Student: A phenylalanine stands out among the acidic side chains on a helical face of this target, a pterin-binding domain-containing protein from Arthrobacter.

Here is the target: MTNGDLQKIRVAAADKEDVEFELDRAELILKEAVTEALSHGEDIEVVAEVAELPLDDVAKLAGRTADPGPILPL

And here is the starting nanobody: QVQLVESGGGLVQAGGSLTLSCVASGRPLSSYSMGWFRQAPGKEREFVAAITRLKGRTNYADSVKGRFTISRDDAKNTVYLQMNSLKPEETAVYYCAARSRSRHLFNPGYYDYWGQGTQVTVSS

Predicted complex (target, then binder):
């Protein structure tokens, strides 16, 4: 009960950390792609639709005062 | 609460190398995912490198990939940043930071604990 239970928790926590890390990387790549498209003059509404992001979030990136953090889901 | 102290900064010629250290006290380093950030005068603090708590996964800013290496030694309560082939534009104060969660490791705004910083100056 005790040793096996703790080991299962350790494995699950490590796997969760790994998935969270990859999500952060994917979110960064998406933010960078959106920012680049906007810098090339792409339509904000088209970019938001393609990125599957709220229009307001994409508009913040286009405003050049974008939060230095990742694009956060709702 | 954890206290973080950076060291190893200094003056180095372009193309040179430095190793930064960040020693944790008060709490085990093994409780945290760790990041290195830097801030040049008049600029915002920017992500350099991060290493995860449990699996030791690493990520780097594109501008430093292949030249910088983050590592951790939990037994010594120390995280390192090996910086090779340094460029003058990398002149900045370098900060070590700790986060008890594993999300948002590439954003300085999510880190709870910060060191005082160590100056790195790369001369041309």

How do they meet?

Tutor: All structures and outcomes here are computed, so any statement about binding is a prediction from a modeled interface. Numbering is sequential along each chain, with no antibody scheme. That phenylalanine is the target's F21. The binder's CDR2 lies against it and reaches E17, D18 and E22, while CDR3 covers E20, D24, E27 and L28. Every residue we discuss numbered up to 32 is the target's, and the rest are the binder's. Each design is compared with the template, the best sequence so far.

Student: What does R103E/L105Y in CDR3 do?

Tutor: It is predicted to be severely damaging, and no reliable bound arrangement emerges. R103 forms salt bridges with the target's D24 and E27, so a glutamate there plausibly meets repulsion. L105 only grazes F21 and D24, but the tyrosine may share the blame.

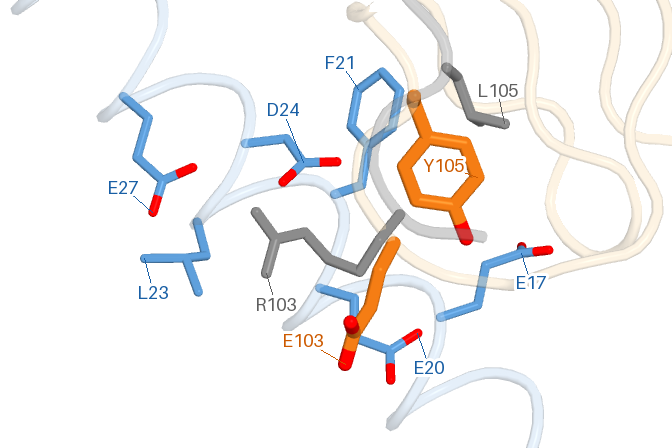
R103E/L105Y near E20, F21, D24 and E27, with old side chains gray, new ones orange and target residues blue. Each close-up shows one of several predicted models, with close polar atoms joined by dashes; some don't hold up in repeat predictions, and the text doesn't count them.

Student: And T52A/F106G, spanning CDR2 and CDR3?

Tutor: The pair is predicted to be tolerated, leaving the template unchanged. Alanine still touches E17 and F21 but lacks threonine's hydrogen bond to E17. Glycine gives up the ring's contacts with F21, D24, R25 and L28. The binder repositions, and new hydrogen bonds to E17, R25 and E32 may compensate.

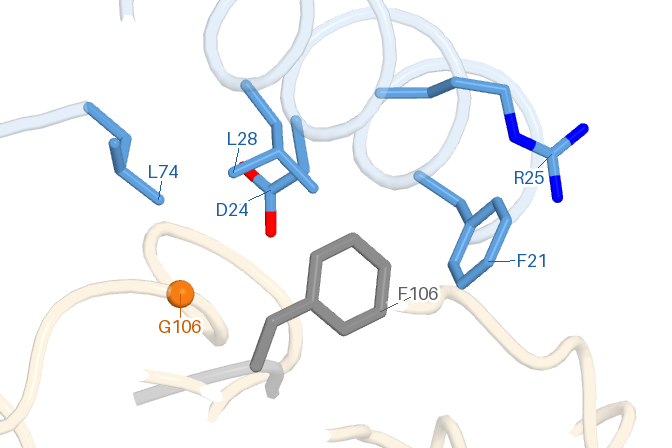
F106G beside the target's F21, D24, R25 and L28.

Student: What about L54V in CDR2 with R103H?

Tutor: Predicted binding stays level. Valine keeps the backbone hydrogen bond to E17 and touches A14 instead of A13. Histidine rests against E20 without arginine's salt bridges, so these seem dispensable here, perhaps offset by new backbone bonds to R25 and E32.

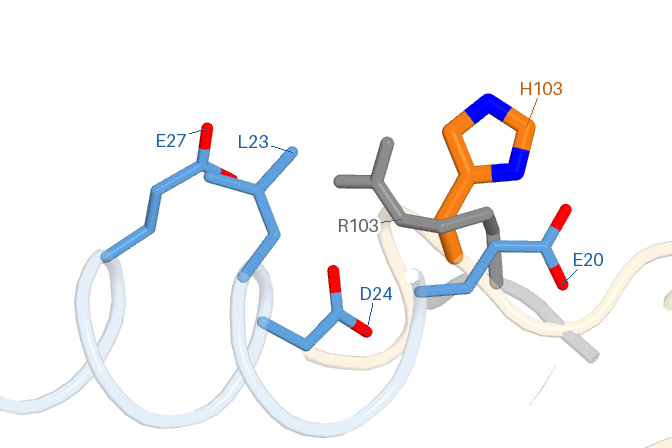
R103H with the target's E20, L23, D24 and E27.

Student: How does R53K/L54G in CDR2 fare?

Tutor: It too is predicted to be tolerated. Both positions lose their backbone bonds to E17, and glycine abandons A13. As the binder resettles, S102 bonds to E17 and L105 meets F21, possibly making up the difference.

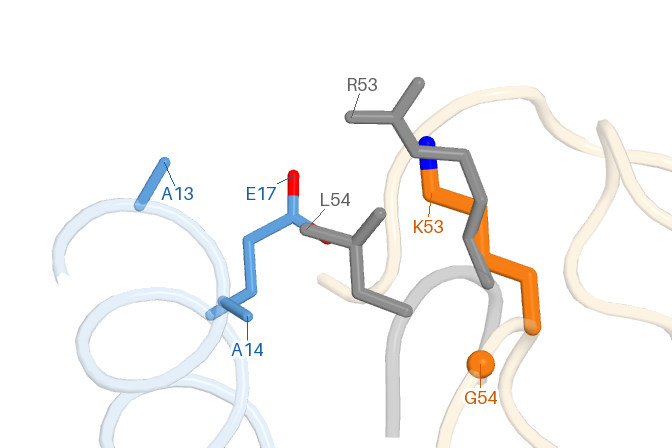
R53K/L54G near the target's A13, A14 and E17.

Student: And R53Y/T58W in the same loop?

Tutor: No real change in binding is predicted. Tyrosine keeps the backbone bond to E17, which needs no particular side chain. T58 only brushes F21, whereas W58 gains a backbone bond to R25, but F106 slips off F21 and R25.

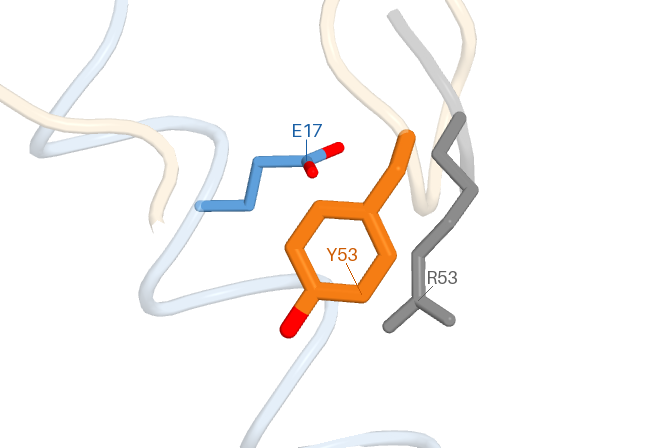
R53Y beside the target's E17.

Student: What does S102T do in CDR3?

Tutor: This mutation is predicted to be tolerated. Threonine stays against E17 and E20 as the binder moves, but loses serine's hydrogen bond to E20, which apparently matters little.

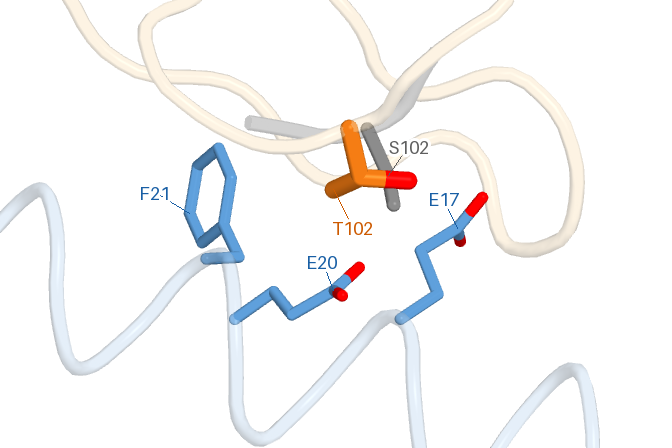
S102T among the target's E17, E20 and F21.

Student: And L54K/S102G?

Tutor: The prediction is neutral, so the starting sequence remains the template. Lysine keeps leucine's contacts with A13 and E17 and adds A14, without forming a salt bridge. Glycine loses the bond to E20 and only skims E20 and D24. Both positions appear permissive.

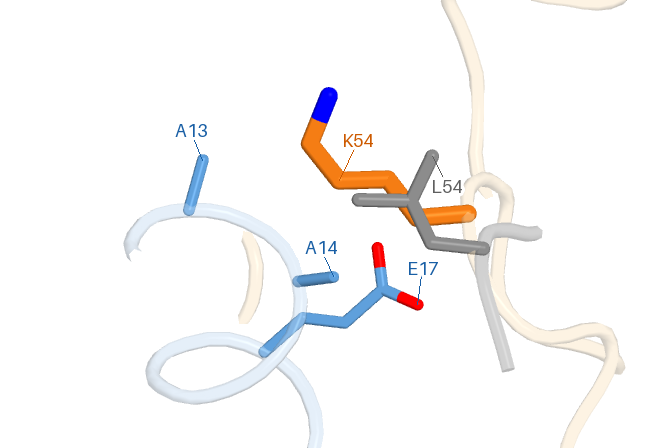
L54K with the target's A13, A14 and E17.

Student: What about S33H in CDR1?

Tutor: It is predicted to boost binding and becomes the template. Serine hardly reaches E17, while the larger histidine ring sits against it, probably filling spare room. L105 also gains contact with F21, although S102 leaves E17.

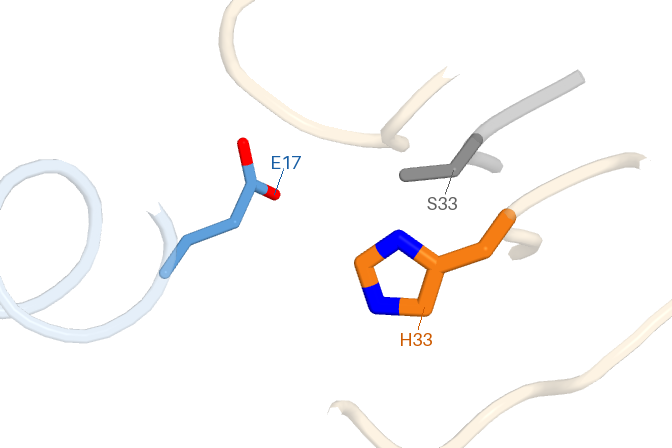
S33H beside the target's E17.

Student: On that template, how does T52Q/R57W do?

Tutor: This CDR2 pair is predicted to diminish binding. Glutamine bonds to D18 instead of E17. Tryptophan touches D18, F21 and E22 but cannot make arginine's salt bridges with the two acids. The binder shifts and L54 loses its hold on A13 and E17, though R53 gains a salt bridge to E17. Either mutation could be responsible.

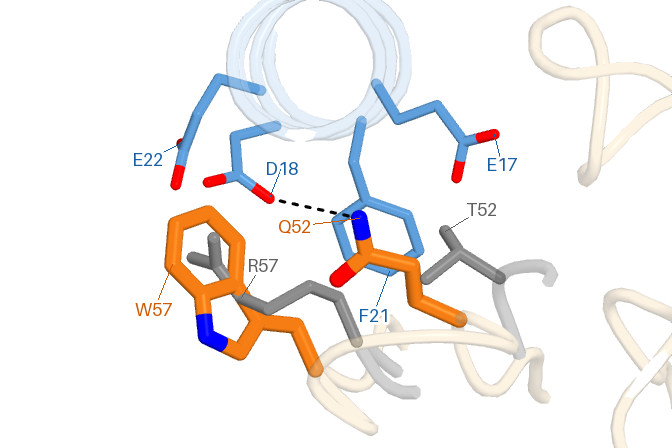
T52Q/R57W among the target's E17, D18, F21 and E22.

Student: And S102G/R103V?

Tutor: Together they are predicted to be damaging. Glycine drops the bond to E20, and valine touches E20 and F21 with no salt bridges to D24 or E27. H104 loses its backbone bond to D24, and L105 and F106 leave F21. Earlier designs tolerate G102 and H103, so I suspect valine, or the combination, unsettles the loop.

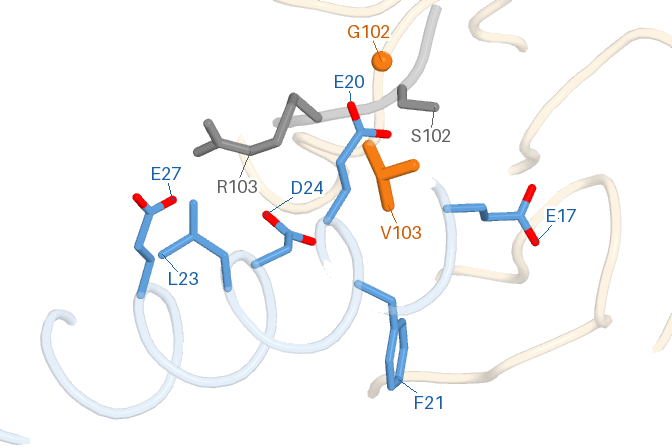
S102G/R103V near the target's E20, F21, D24 and E27.

Student: What does T52I do alone?

Tutor: It is predicted to diminish binding. Isoleucine still touches E17 and F21 but has no hydroxyl to bond with E17, and K55 loses its backbone bond to that glutamate. Since alanine is tolerated in an earlier pair, added bulk may matter as well as the missing hydroxyl.

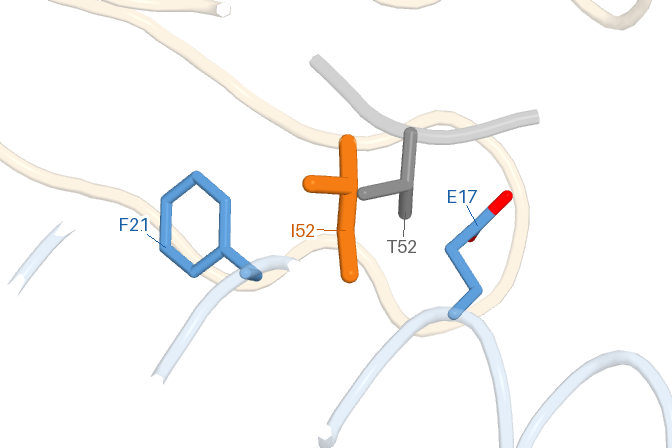
T52I with the target's E17 and F21.

Student: How about F106Y/G109E in CDR3?

Tutor: The pair is predicted to be advantageous and joins S33H in the template. Tyrosine keeps D24 and L28, leaves F21 and R25, and hydrogen-bonds to E27, a natural partner for its hydroxyl. Position 109 makes no lasting target contact before or after. Tyrosine is the likelier contributor, but no design separates the two.

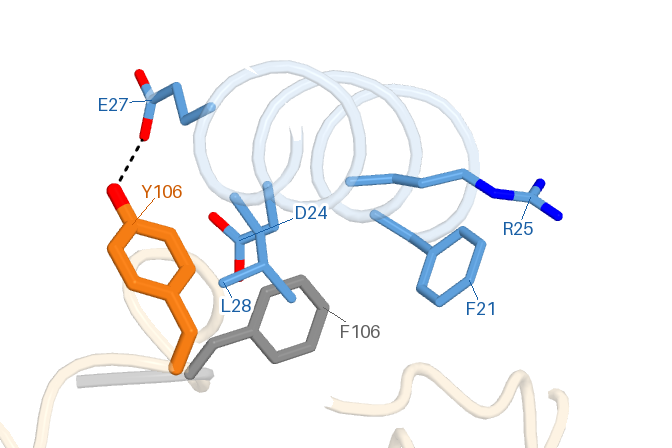
F106Y among the target's F21, D24, R25, E27 and L28.

Student: And N59T in CDR2 with Y106D?

Tutor: A steep fall in binding is predicted. Threonine touches F21 as asparagine does, but aspartate loses all of tyrosine's contacts. The binder moves, breaking framework contacts with L28 and E32 and L105's backbone bond to D24. Because glycine at 106 is tolerated in an earlier pair, negative charge near D24 and E27 may hurt more than losing the ring, though T59 could contribute.

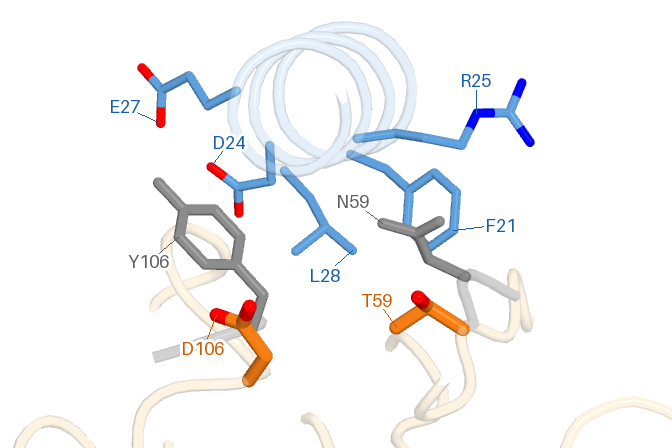
N59T/Y106D near the target's F21, D24, E27 and L28.

Student: What happens with T52I/K55G?

Tutor: It is predicted to be heavily damaging. Isoleucine now touches only F21, and glycine forfeits lysine's contact with A14, backbone bond to E17 and salt bridge to D18. In the displaced complex, R53 and L54 also lose their backbone bonds to E17, which a new R53 salt bridge does not appear to offset.

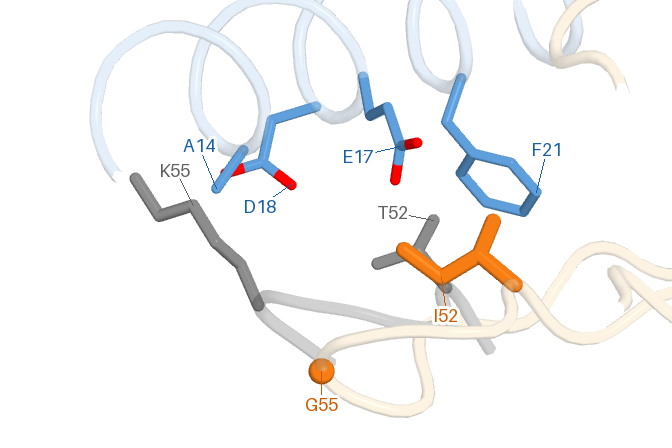
T52I/K55G with the target's A14, E17, D18 and F21.

Student: And T52I alone on this template?

Tutor: Again it is predicted to diminish binding, though less than with K55G, suggesting that glycine adds harm. Isoleucine keeps its contacts with E17 and F21 but lacks the hydrogen bond. R53's backbone bond to E17 and K55's salt bridge to D18 also disappear.

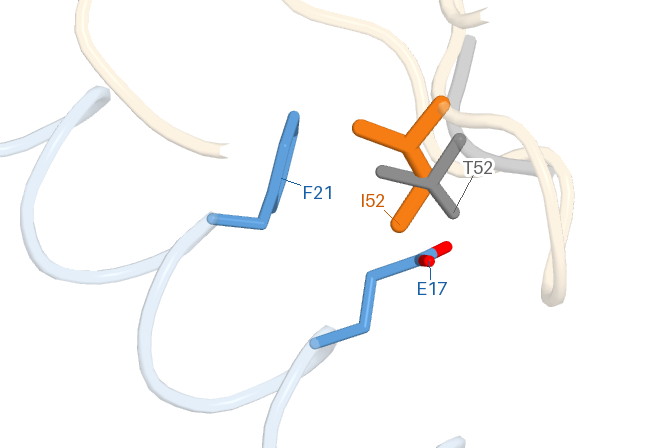
T52I beside the target's E17 and F21.

Student: What about K55V/N59L in CDR2?

Tutor: This design is predicted to boost binding and becomes the template. Valine gives up the D18 salt bridge but keeps A14 and the backbone bond to E17. Where asparagine touches only F21, leucine also reaches R25 and L28, and R103 settles closer against D24. Broader nonpolar contact plausibly explains the gain, though neither mutation is isolated.

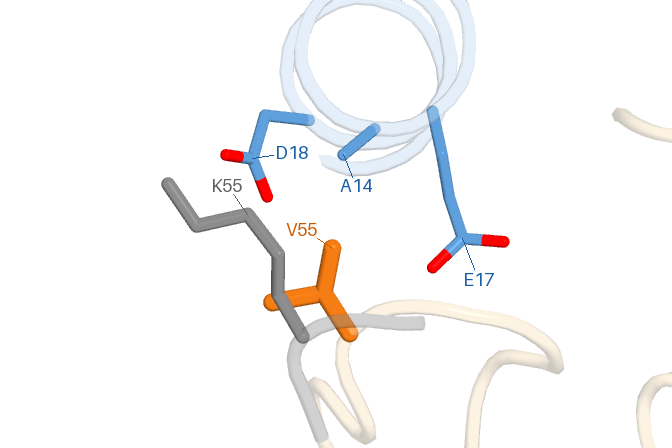
K55V near the target's A14, E17 and D18.

Student: And V55I/L59H?

Tutor: It is predicted to diminish binding sharply. Isoleucine touches R10 and A14 but loses the backbone bond to E17. Histidine keeps F21 but trades R25 and L28 for D18. The binder shifts, and its framework lets go of L28 and E32. The more polar ring may suit leucine's spot poorly, or isoleucine may displace the loop.

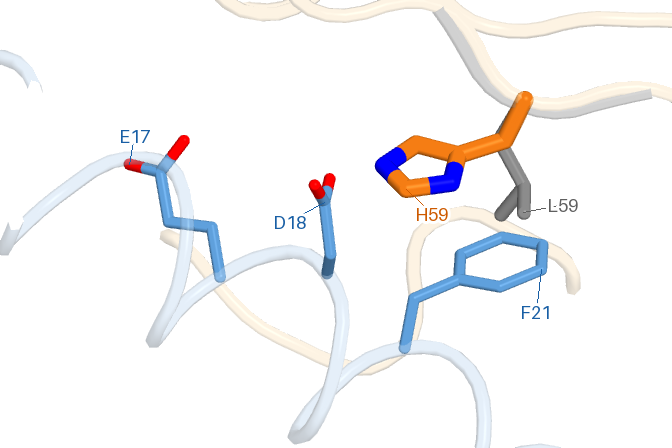
L59H with the target's E17, D18 and F21, the old binder overlaid on the new pose.

Student: Which design is best overall?

Tutor: The one carrying S33H/K55V/N59L/F106Y/G109E. It is predicted to bind far better than the start, with a confidently modeled interface.

Its sequence is: QVQLVESGGGLVQAGGSLTLSCVASGRPLSSYHMGWFRQAPGKEREFVAAITRLVGRTLYADSVKGRFTISRDDAKNTVYLQMNSLKPEETAVYYCAARSRSRHLYNPEYYDYWGQGTQVTVSS

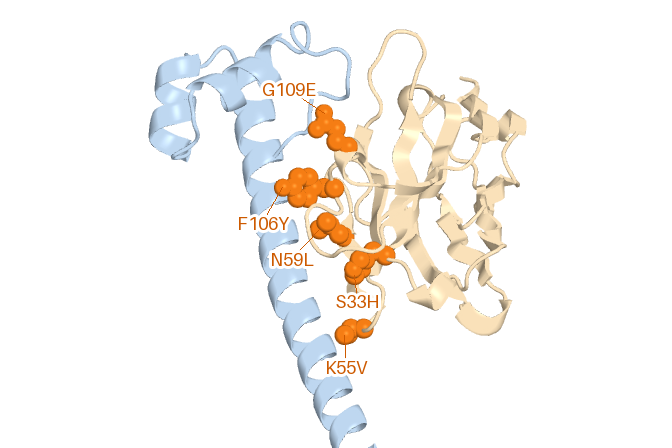
The whole final complex, target pale blue and binder pale orange, with side chains that differ from the start as orange spheres.

Student: So what does this target want from a binder?

Tutor: The predictions favor surrounding the target's E17 with histidine at binder position 33, a small residue at 52, preferably threonine, and backbone hydrogen bonds from 53 to 55. Side chains at 53, 54 and 102 can vary, while valine serves at 55. Leucine at 59 suits the patch formed by the target's F21, R25 and L28. The target's acids are well matched by R57 facing D18 and E22, R103 facing D24 and E27, and Y106 bonding to E27, although not every salt bridge is needed.

The predictions disfavor isoleucine at 52 most clearly. From paired mutations, and so less certainly, they also disfavor acids at 103 or 106, valine at 103, glycine at 55, and the combinations T52Q/R57W and V55I/L59H. Negative charge seems a problem mainly where it faces the target's acids, since the best design carries E109 away from the interface.